Redesigning an antibody against NAD kinase

The target is NAD kinase (nadK) from Syntrophomonas wolfei subsp. wolfei: MKIILVNNRFKENTEKKAQEIAGQLSALNVEVIIDNGLDEPYAGTVDFIMVLGGDGTMLRAARRYGQRAIPVLGVNMGTVGFLSNIEINELAEYLPLILREEYSLEARMMLEVAVFQQQSLLTRVFCLNELLLRSNSPRMLSFALEISGQKLEPYRGDGLIVSTTTGSTAYSLSAGGPIADPQLDAFIVTPVASHIINKRPLVVSPEREISLHLLEEREAIIGIDGQIKMDFGAENRVLIKRAPHPLLMVNLKAKPFFTSIDRSLQRQ

The starting antibody Fv, with its heavy and light chains each numbered sequentially: VH: QVQLVQSGAEVKKPGASVKVSCKGSGYTFTGYYMYWVRQAPGQGLEWIGVINPDSGGTTYNQKFKDRATMTVDKSISTAYMELSRLRSDDTAVYYCARGLEPTYYVDYFDYWGQGTLVTVSS VL: DIVMTQSPDSLAVSLGERATINCKSSQSVLYDSNNKNYLTWYQQKPGQPPKLLIYWASTRESGVPDRFSGSGSGTDFTLTISSLQAEDVAVYHCQQYYSTPLTFGQGTKLEIK

The predicted pose of the binder on its target:
């Protein structure tokens, strides 16, 4: 059995704990690859991914490995979020179940984001929570949204969020979007400080293709999962689709989403 | 060991073109963005553009957009930058450089080529 | 375009003394969503390409001596060499990677006094 162990190199506690866990797994004849964010993503075949940390570390793991259809377990190391399943002090209890593959999987839709300069693909990234288009200056954006080739009336404001249901509790929520059941597949399209009063959040079929471009020259950015920042200008277009594969989240311990919403959001 | 090896020095006349090559080794060539930067004698560094070596997609500094062409040959892990309609103020050392992040095109550079001196004089 | 301005253009510092180089951007290079400053420092010795010293404004690249440190946020940044060594004679550049075009400071030449 081969496992990737994902941590954050900027947090000393997670690095030391990752080495301890790797030693424990190696003693059980489990091959461990540590991904602390410094090197290229591991390209070889693996059976399981274990993420040590909070939602931010899980987001990075999802972007690196989410399209490979590998089970991913979130292990919380102190700050409770939406994406961990077990606590670090429970890992020894659940480890036999992990090794025997006695767990369920919850599929979480991801976005595929492609950014173009005119006709040329500049980059393609995957994300778990959201794409944010926003102004990079005090000035408002004027931009076009197309959904499967259907042009909506132009937007004017600070920007737009295109979120998964998993991302409904992140930036989309702060911008006025709904909380969505993360087991649903959908896009949630949430305007940011719109000057057009009738621009409401939209819930959109995951089979749709979403396109964004600026209608005038402005400095804008694309943010991915609140962690990646990319330039976006008048000669750019972004295309958003459902990613080919969902993130396969491991469920070892029941974590009732609806009964914990208020508690989880207050801790943010 | 990541290496970026550039073509040799060039002497050109005003109005000509130059094509500088940059061969990458020791890493997955198509997985990292390739940047072009120049430095005139006694001057600072100036970004020319960036190319996605997998797709061929490019973004140029507007100053060079009409005269610079970046391309790649994936089969030999080599990037090219061609600058046309050369002027005497294009005399500079031209560098290729690799970004640190494999998925971003706006980055800082962890590995640089050795530089290619291009001299433009009548 | 984000204009990067370094000061001073050159300085001379005695061996073992502190050297301080400033870099100012015409607009913020801090991305509030990840709380990171998109600023890098390079060292460039004569006849050589630049060498990465500091990224994210304050994170030292592997193999860079502890006497090099970066600080600052938003628009104002500082590279500090706490105890100047002979091998630190070089030109130092800051670079923003917040947005394209990627831009560099004009460079600061550091010499032994």
């Amino acid at each position: 059995m081969k496992i990737i162990l994902v941590n954050n190199r900027f947090k000393e506690n997670t690095e030391k704990k990752a080495q301890e866990i790797a030693g424990q797994l190696s003693a059980l004849n489990v091959e461990v690859i540590i991904d602390n964010g410094l090197d290229e993503p591991y390209a070889g075949t693996v059976d399981f991914i274990m993420v040590l940390g909070g939602d931010g570390t899980m987001l990075r793991a999802a972007r690196r490995y989410g399209q490979r259809a590998i089970p991913v377990l979130g292990v919380n190391m102190g700050t409770v979020g939406f994406l961990s399943n077990i606590e670090i002090n429970e890992l020894a209890e659940y480890l036999p179940l992990i090794l025997r593959e006695e767990y369920s999987l919850e599929a979480r839709m991801m976005l595929e984001v492609a950014v173009f300069q005119q006709q040329s693909l500049l980059t393609r990234v995957f994300c778990l929570n959201e794409l944010l288009l926003r102004s990079n200056s005090p000035r408002m954006l004027s931009f076009a949204l197309e959904i499967s080739g259907q042009k909506l009336e132009p937007y004017r404001g600070d920007g737009l969020i295109v979120s998964t249901t998993t991302g409904s509790t992140a930036y989309s929520l702060s911008a006025g979007g709904p909380i969505a059941d993360p087991q649903l597949d959908a896009f949630i399209v949430t305007p940011v400080a719109s000057h057009i009063i009738n621009k409401r959040p939209l819930v959109v079929s995951p089979e749709r293709e979403i396109s964004l471009h600026l209608l005038e020259e402005r400095e804008a950015i694309i943010g991915i999962d609140g962690q990646i920042k990319m330039d976006f200008g008048a000669e750019n277009r972004v295309l958003i689709k459902r990613a080919p594969h969902p993130l396969l989240m491991v469920n070892l311990k029941a974590k009732p989403f609806f009964t914990s919403i208020d508690r989880s959001l207050q801790r943010q | 060991q990541v290496q970026l090896v550039q073509s040799g020095a060039e002497v050109k006349k005003p109005g000509a073109s130059v094509k500088v090559s940059c061969k990458g080794s020791g890493y997955t060539f198509t997985g990292y963005y390739m940047y072009w930067v120049r430095q005139a004698p006694g001057q600072g560094l100036e970004w020319i553009g960036v190319i996605n070596p997998d797709s061929g997609g490019t973004t140029y500094n507007q100053k060079f957009k009409d005269r610079a062409t970046m391309t790649v040959d994936k089969s030999i892990s080599t990037a090219y930058m061609e600058l046309s309609r050369l002027r005497s103020d294009d005399t500079a050392v031209y560098y290729c450089a690799r970004g640190l992040e494999p998925t971003y095109y706006v980055d800082y550079f962890d590995y640089w080529g050795q530089g290619t001196l291009v001299t433009v004089s009548s | 375009d984000i204009v990067m301005t370094q000061s001073p253009d050159s300085l001379a510092v005695s061996l073992g003394e502190r050297a301080t180089i400033n870099c100012k951007s015409s607009q913020s290079v801090l991305y509030d969503s990840n709380n990171k400053n998109y600023l890098t420092w390079y060292q460039q010795k004569p006849g050589q390409p630049p060498k990465l010293l500091i990224y994210w404004a304050s994170t030292r690249e592997s193999g860079v001596p502890d006497r090099f440190s970066g600080s600052g946020s938003g628009t104002d940044f500082t590279l500090t060499i706490s105890s100047l060594q002979a091998e630190d004679v070089a030109v130092y550049h800051c670079q923003q990677y917040y947005s394209t075009p990627l831009t560099f400071g004009q460079g600061t030449k550091l010499e032994i006094k």

Every structure and outcome here comes from computational prediction, with nothing measured at the bench.

The first trial changes light Ser33 to Tyr, which is predicted to leave complex formation essentially unaffected. The serine hydrogen bonds to target Tyr171 and rests against it and Gly226. The tyrosine keeps both neighbors, bonds to Tyr171 through its backbone, and also reaches target Leu132 and Arg134. There is evidently room for a ring, but the wider contact brings no clear benefit, so the starting design remains the parent sequence, the one on which the next trial builds.

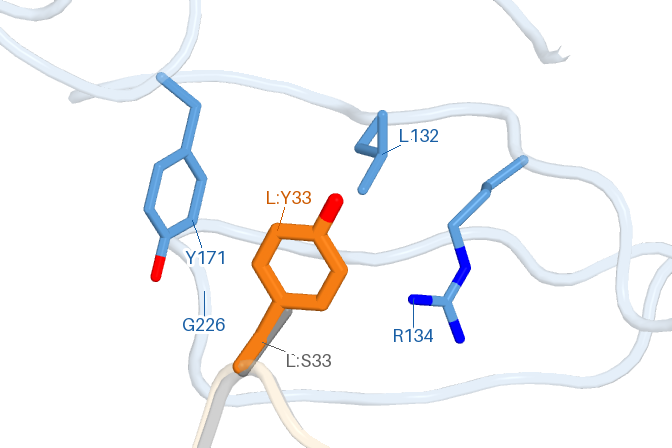
Light Ser33 to Tyr, with the old side chain in gray, the new one in orange, and target Leu132, Arg134, Tyr171 and Gly226 in blue. In every panel, a dashed line is a polar contact in that particular model; only those that persist from model to model count as bonds in the text.

The second trial pairs heavy Ser55 to Ala with light Gln27 to Tyr, and this weakens predicted affinity. Alanine still touches target Leu121 but lacks the hydroxyl that bonded to its backbone, while the new tyrosine only grazes target Asn136. Among other shifts, the salt bridge from light Asp32 to target Arg134 disappears. Lost polar contacts may explain the decline, though neither change is tested alone. Both are dropped.

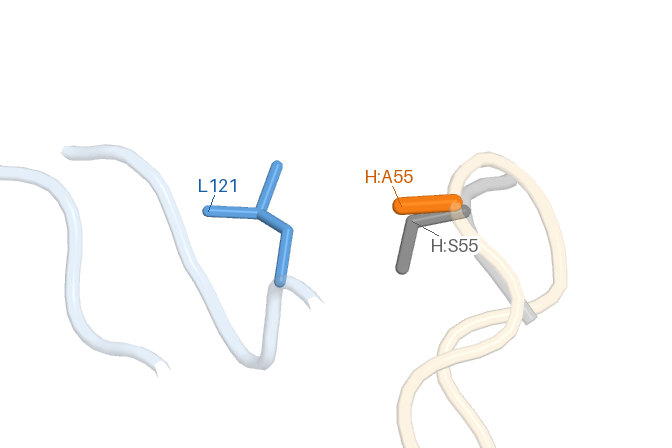
Heavy Ser55 to Ala beside target Leu121.

The variant with heavy Thr103 to Glu and light Thr59 to Tyr is expected to bind far less avidly than the parent sequence. In the parent, the backbone of heavy Thr103 bonds to target Thr123, and light Thr59 lies against target Phe10. The variant cannot be placed reliably on the target, so there are no new contacts to explain the result, and it is set aside.

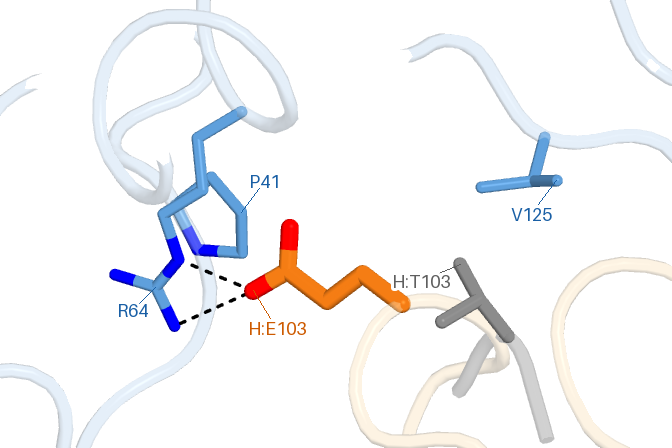
Heavy Thr103 to Glu with target Pro41, Arg64 and Val125.

Changing heavy Val106 to Leu boosts predicted affinity. In this part of CDR-H3, the third heavy-chain binding loop, valine scarcely reaches target Asp231. Leucine is one carbon longer and settles against both Met230 and Asp231. Its neighbor, heavy Tyr105, gives up contacts with target Thr123 and Met230 and a bond to the Asp231 backbone, but the better fit of leucine seems to outweigh that. Heavy Leu106 joins the parent sequence.

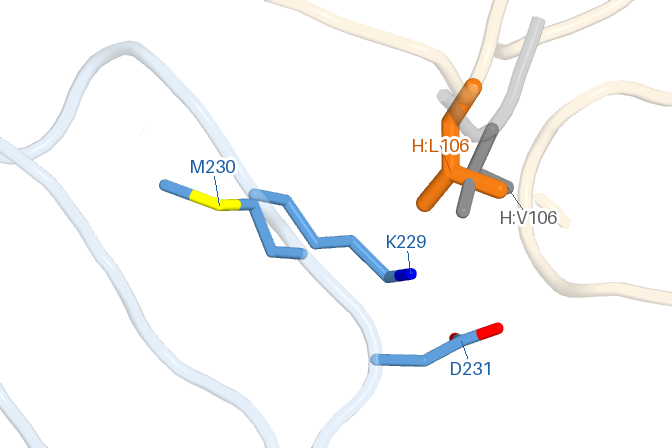
Heavy Val106 to Leu beside target Lys229, Met230 and Asp231.

Next come heavy Tyr105 to Lys, light Tyr31 to Gln, light Ser99 to His and light Thr100 to Asn, which together are predicted to leave the antibody much less able to bind. In the parent sequence, heavy Tyr105 touches target Leu122, and light Tyr31 touches target Ile221 and Lys229. Light Thr100 bonds to target Asp231 through both backbone and side chain, while light Ser99 is only marginally involved. Removing aromatic packing while disturbing those bonds is a plausible cause, but the modelled complex is too uncertain to show it. None of the changes is kept.

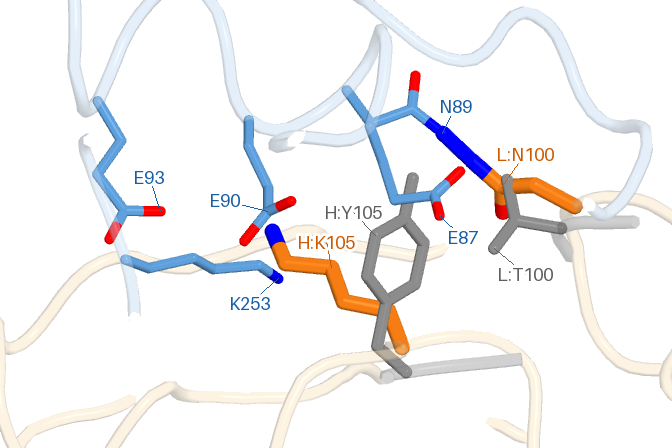
Heavy Tyr105 to Lys and light Thr100 to Asn, with the old binder laid onto the new pose near target Glu87, Asn89, Glu90, Glu93 and Lys253.

In the presence of heavy Thr58 to Ile, light Thr59 to Tyr, light Tyr98 to Gln and light Ser99 to Tyr, modelled binding appears greatly diminished. Again, no trustworthy arrangement emerges. Light Tyr98 normally lies against target Lys229, so losing its ring is one suspect. Crowding is another, since the other three changes all add bulk near the target. The parent sequence stays as it is.

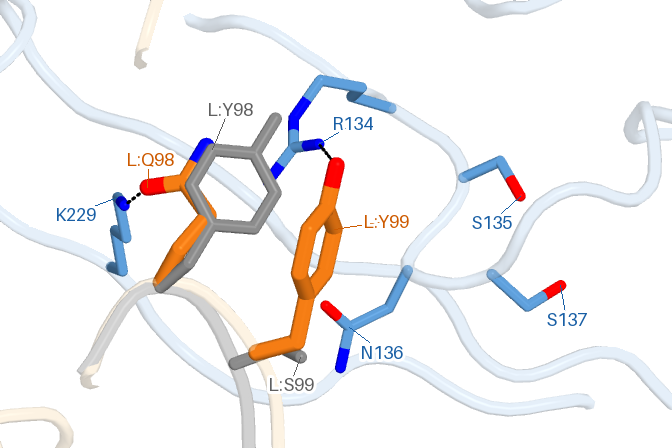
Light Tyr98 to Gln and Ser99 to Tyr, with the old binder laid onto the new pose near target Arg134, Ser135, Asn136, Ser137 and Lys229.

The seventh trial changes heavy Leu100 to His, Pro102 to Trp, Thr103 to Glu, Tyr104 to Thr and Tyr111 to Leu, a set predicted to favor complex formation. Where proline made no lasting contact, heavy Trp102 lies against target Pro41 and Arg64. Heavy Glu103 trades the backbone bond to target Thr123 for a salt bridge with Arg63 and contact with Val125 and Ile228. The smaller heavy Thr104 covers less of the target but still touches Ile228 and bonds to the Lys229 backbone. Heavy His100 only brushes the target, and heavy Leu111 makes no stable contact.

Elsewhere, heavy Tyr105 regains its hold on target Met230 and Asp231, while heavy Arg98 loses a salt bridge to target Glu40. The new ring and charge pair are attractive explanations, though neither is isolated. Glu103 also appeared in the poor third trial, so either its effect depends on its surroundings or it was not the problem there. All five changes enter the parent sequence.

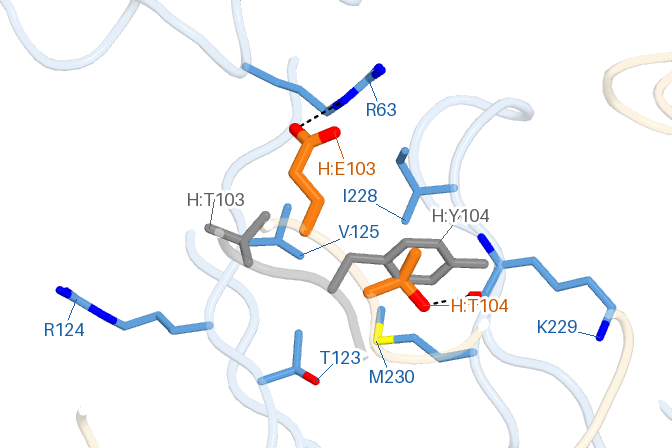
Heavy Thr103 to Glu and Tyr104 to Thr among target Arg63, Thr123, Arg124, Val125, Ile228, Lys229 and Met230.

Combining heavy Tyr33 to Trp with light Ser33 to Tyr leaves predicted affinity about where it is. The heavy-chain tyrosine hydrogen bonds to target Thr123 and the Leu122 backbone, whereas tryptophan presses against those residues, and heavy Asn52 and Ser55 pick up bonds to them. Light Tyr33 again reaches target Leu132, Arg134 and Tyr171. With a few contacts lost elsewhere, this looks like an even exchange, and the pair is not adopted.

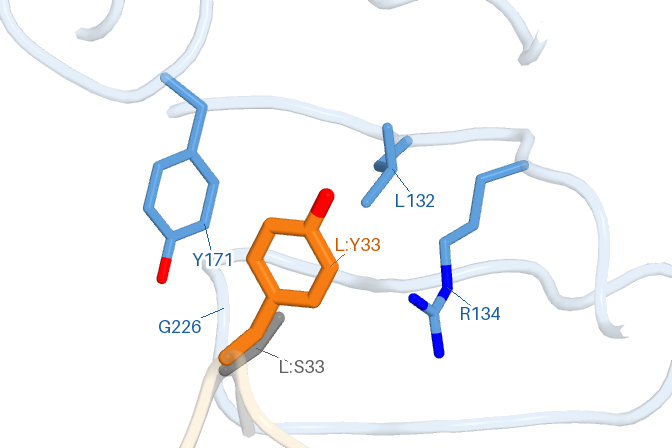
Light Ser33 to Tyr with target Leu132, Arg134, Tyr171 and Gly226.

The light Asp32 to Tyr variant is expected to bind about as well as the parent sequence. Aspartate forms a salt bridge with target Arg134, which tyrosine merely skims. That bridge therefore seems dispensable here, perhaps because water competes for both charges. Asp32 stays.

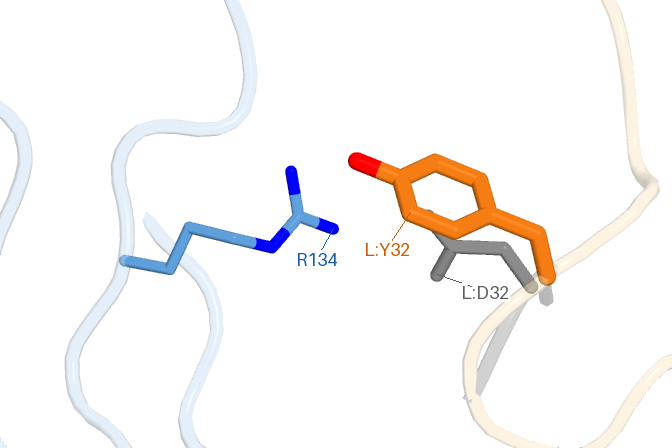
Light Asp32 to Tyr beside target Arg134.

Changing heavy Trp102 to Tyr, light Ser33 to Tyr and light Asn35 to Asp spares predicted affinity without improving it. Heavy Tyr102 keeps the contacts with target Pro41 and Arg64 and adds bonds to the backbone of Asp39 and Glu40, although heavy Tyr32 loses its own bond to Glu40. Light Tyr33 occupies its usual patch, and light position 35 has no steady partner before or after. Either ring seems acceptable at heavy 102, and the parent sequence is unchanged.

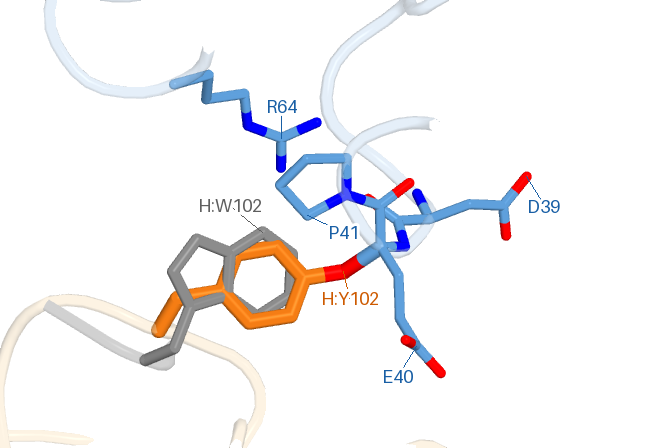
Heavy Trp102 to Tyr with target Asp39, Glu40, Pro41 and Arg64.

Together, heavy Trp102 to Tyr, heavy Thr104 to Val and light Thr59 to Tyr are predicted to leave the antibody just about as able to bind. Heavy Tyr102 meets target Glu40 and Pro41, and light Tyr59 takes over the contact with target Phe10. Valine resembles threonine in shape but has no hydroxyl, and it loses both the bond to the target Lys229 backbone and the contact with Ile228. The bridge from heavy Glu103 to target Arg63 also goes. Small gains elsewhere may compensate, but the contacts do not fully explain the tolerance. Nothing is carried forward.

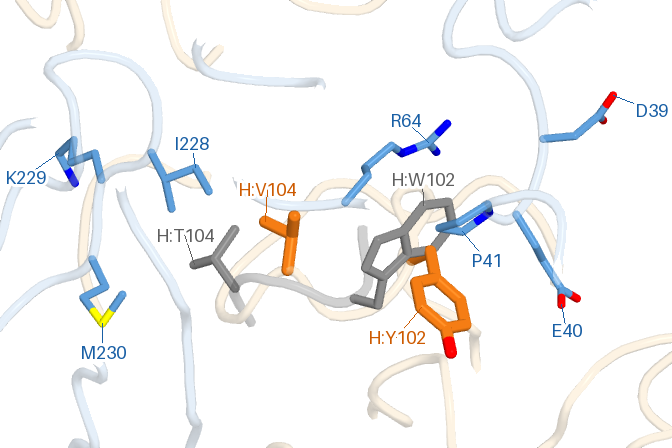
Heavy Trp102 to Tyr and Thr104 to Val with target Asp39, Glu40, Pro41, Arg64, Ile228, Lys229 and Met230.

With heavy Gly31 to Asn, heavy Asp107 to Gly and light Thr59 to Phe, modelled binding appears unaffected. Heavy Asn31 adds a hydrogen bond to target Glu40, heavy 107 has no stable contact either way, and light Phe59 sits against target Phe10 as threonine did. The added bond may simply repay the cost of shedding water. The parent sequence stands.

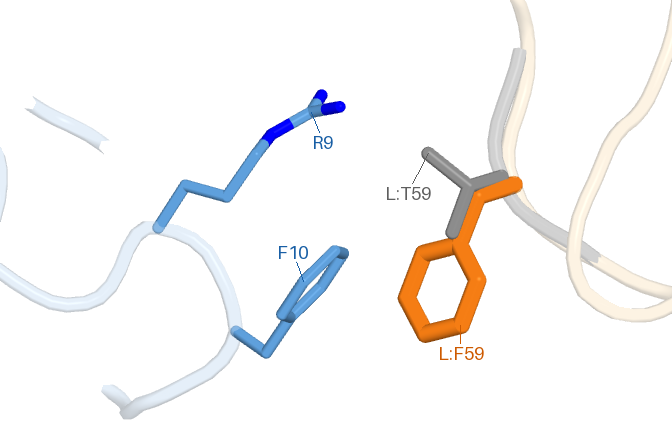
Light Thr59 to Phe beside target Arg9 and Phe10.

The thirteenth trial combines heavy Tyr33 to Trp, heavy Thr59 to Lys, light Ser33 to Tyr and light Thr59 to Tyr, and is predicted to favor complex formation slightly. Heavy Thr59 hardly reaches target Gln117 and Leu122, while the longer lysine bonds to the first and lies along the second. The three new rings repeat earlier contacts: heavy Trp33 with target Leu122 and Thr123, light Tyr33 with target Leu132, Arg134 and Tyr171, and light Tyr59 with target Phe10. The two changes at position 33 were neutral as a pair, so the gain may come from the lysine, light Tyr59 or the combination. All four join the parent sequence.

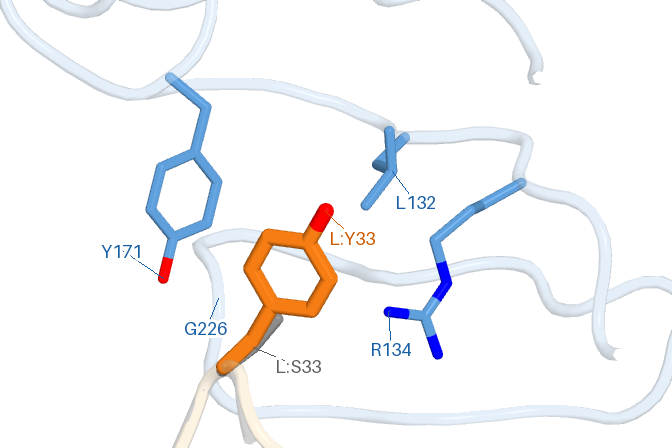
Light Ser33 to Tyr near target Leu132, Arg134, Tyr171 and Gly226.

Changing heavy Glu103 to Tyr, heavy Leu106 to Tyr and light Tyr55 to Val sharply weakens predicted affinity. Heavy Tyr103 bonds to target Arg64 but forfeits the salt bridge with Arg63. Heavy Tyr106 adds bonds to target Asp231 while losing contact with Lys229, and light Val55, in the framework, offers target Phe10 a smaller surface than the ring did. Heavy Asn52 and Ser55 also lose bonds to target Thr123 and Leu122, respectively. The salt bridge alone is an unlikely explanation, since it vanished without penalty in the eleventh trial. Extra bulk in CDR-H3 or the missing framework ring may contribute, and the changes are discarded.

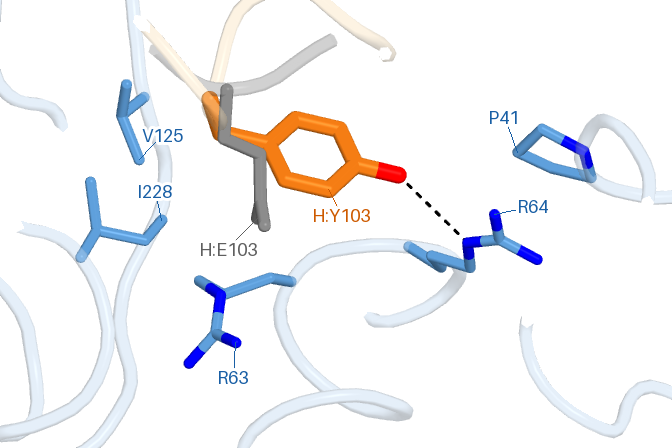
Heavy Glu103 to Tyr with target Pro41, Arg63, Arg64, Val125 and Ile228.

The best design comes from the thirteenth trial, has a confidently modelled interface, and is predicted to bind far better than the starting antibody: VH: QVQLVQSGAEVKKPGASVKVSCKGSGYTFTGYWMYWVRQAPGQGLEWIGVINPDSGGTKYNQKFKDRATMTVDKSISTAYMELSRLRSDDTAVYYCARGHEWETYLDYFDLWGQGTLVTVSS VL: DIVMTQSPDSLAVSLGERATINCKSSQSVLYDYNNKNYLTWYQQKPGQPPKLLIYWASYRESGVPDRFSGSGSGTDFTLTISSLQAEDVAVYHCQQYYSTPLTFGQGTKLEIK

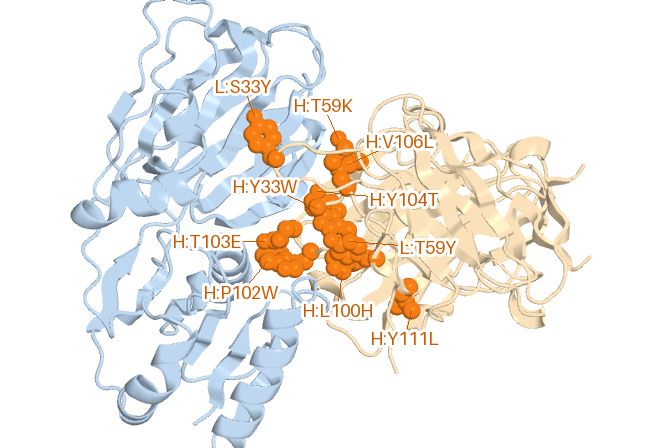
The whole final complex, with the target in pale blue, the binder in pale orange, and side chains that differ from the start as orange spheres.

The predictions favor a binder that covers two stretches of target strand, Leu121 to Thr123 and Ile228 to Asp231. On the first, they favor an aromatic at heavy 33 and small hydrogen-bonding residues at heavy 52 and 55, with lysine at heavy 59 a possible help. On the second, leucine at heavy 106 is the only improvement traced to a single change, and it works alongside tyrosines at heavy 105, light 31 and light 98 and threonine at light 100. The favored CDR-H3 also presents an aromatic at heavy 102 to target Pro41 and Arg64, and glutamate at heavy 103 to target Arg63.

Light 32, 33 and 59 can accept aromatic rings, though extra contact there does not reliably raise predicted affinity. The changes to avoid are combinations that strip interface tyrosines or the hydroxyls of heavy Ser55 and light Thr100, or that put large rings at both heavy 103 and 106, bearing in mind that each warning comes from several changes made together.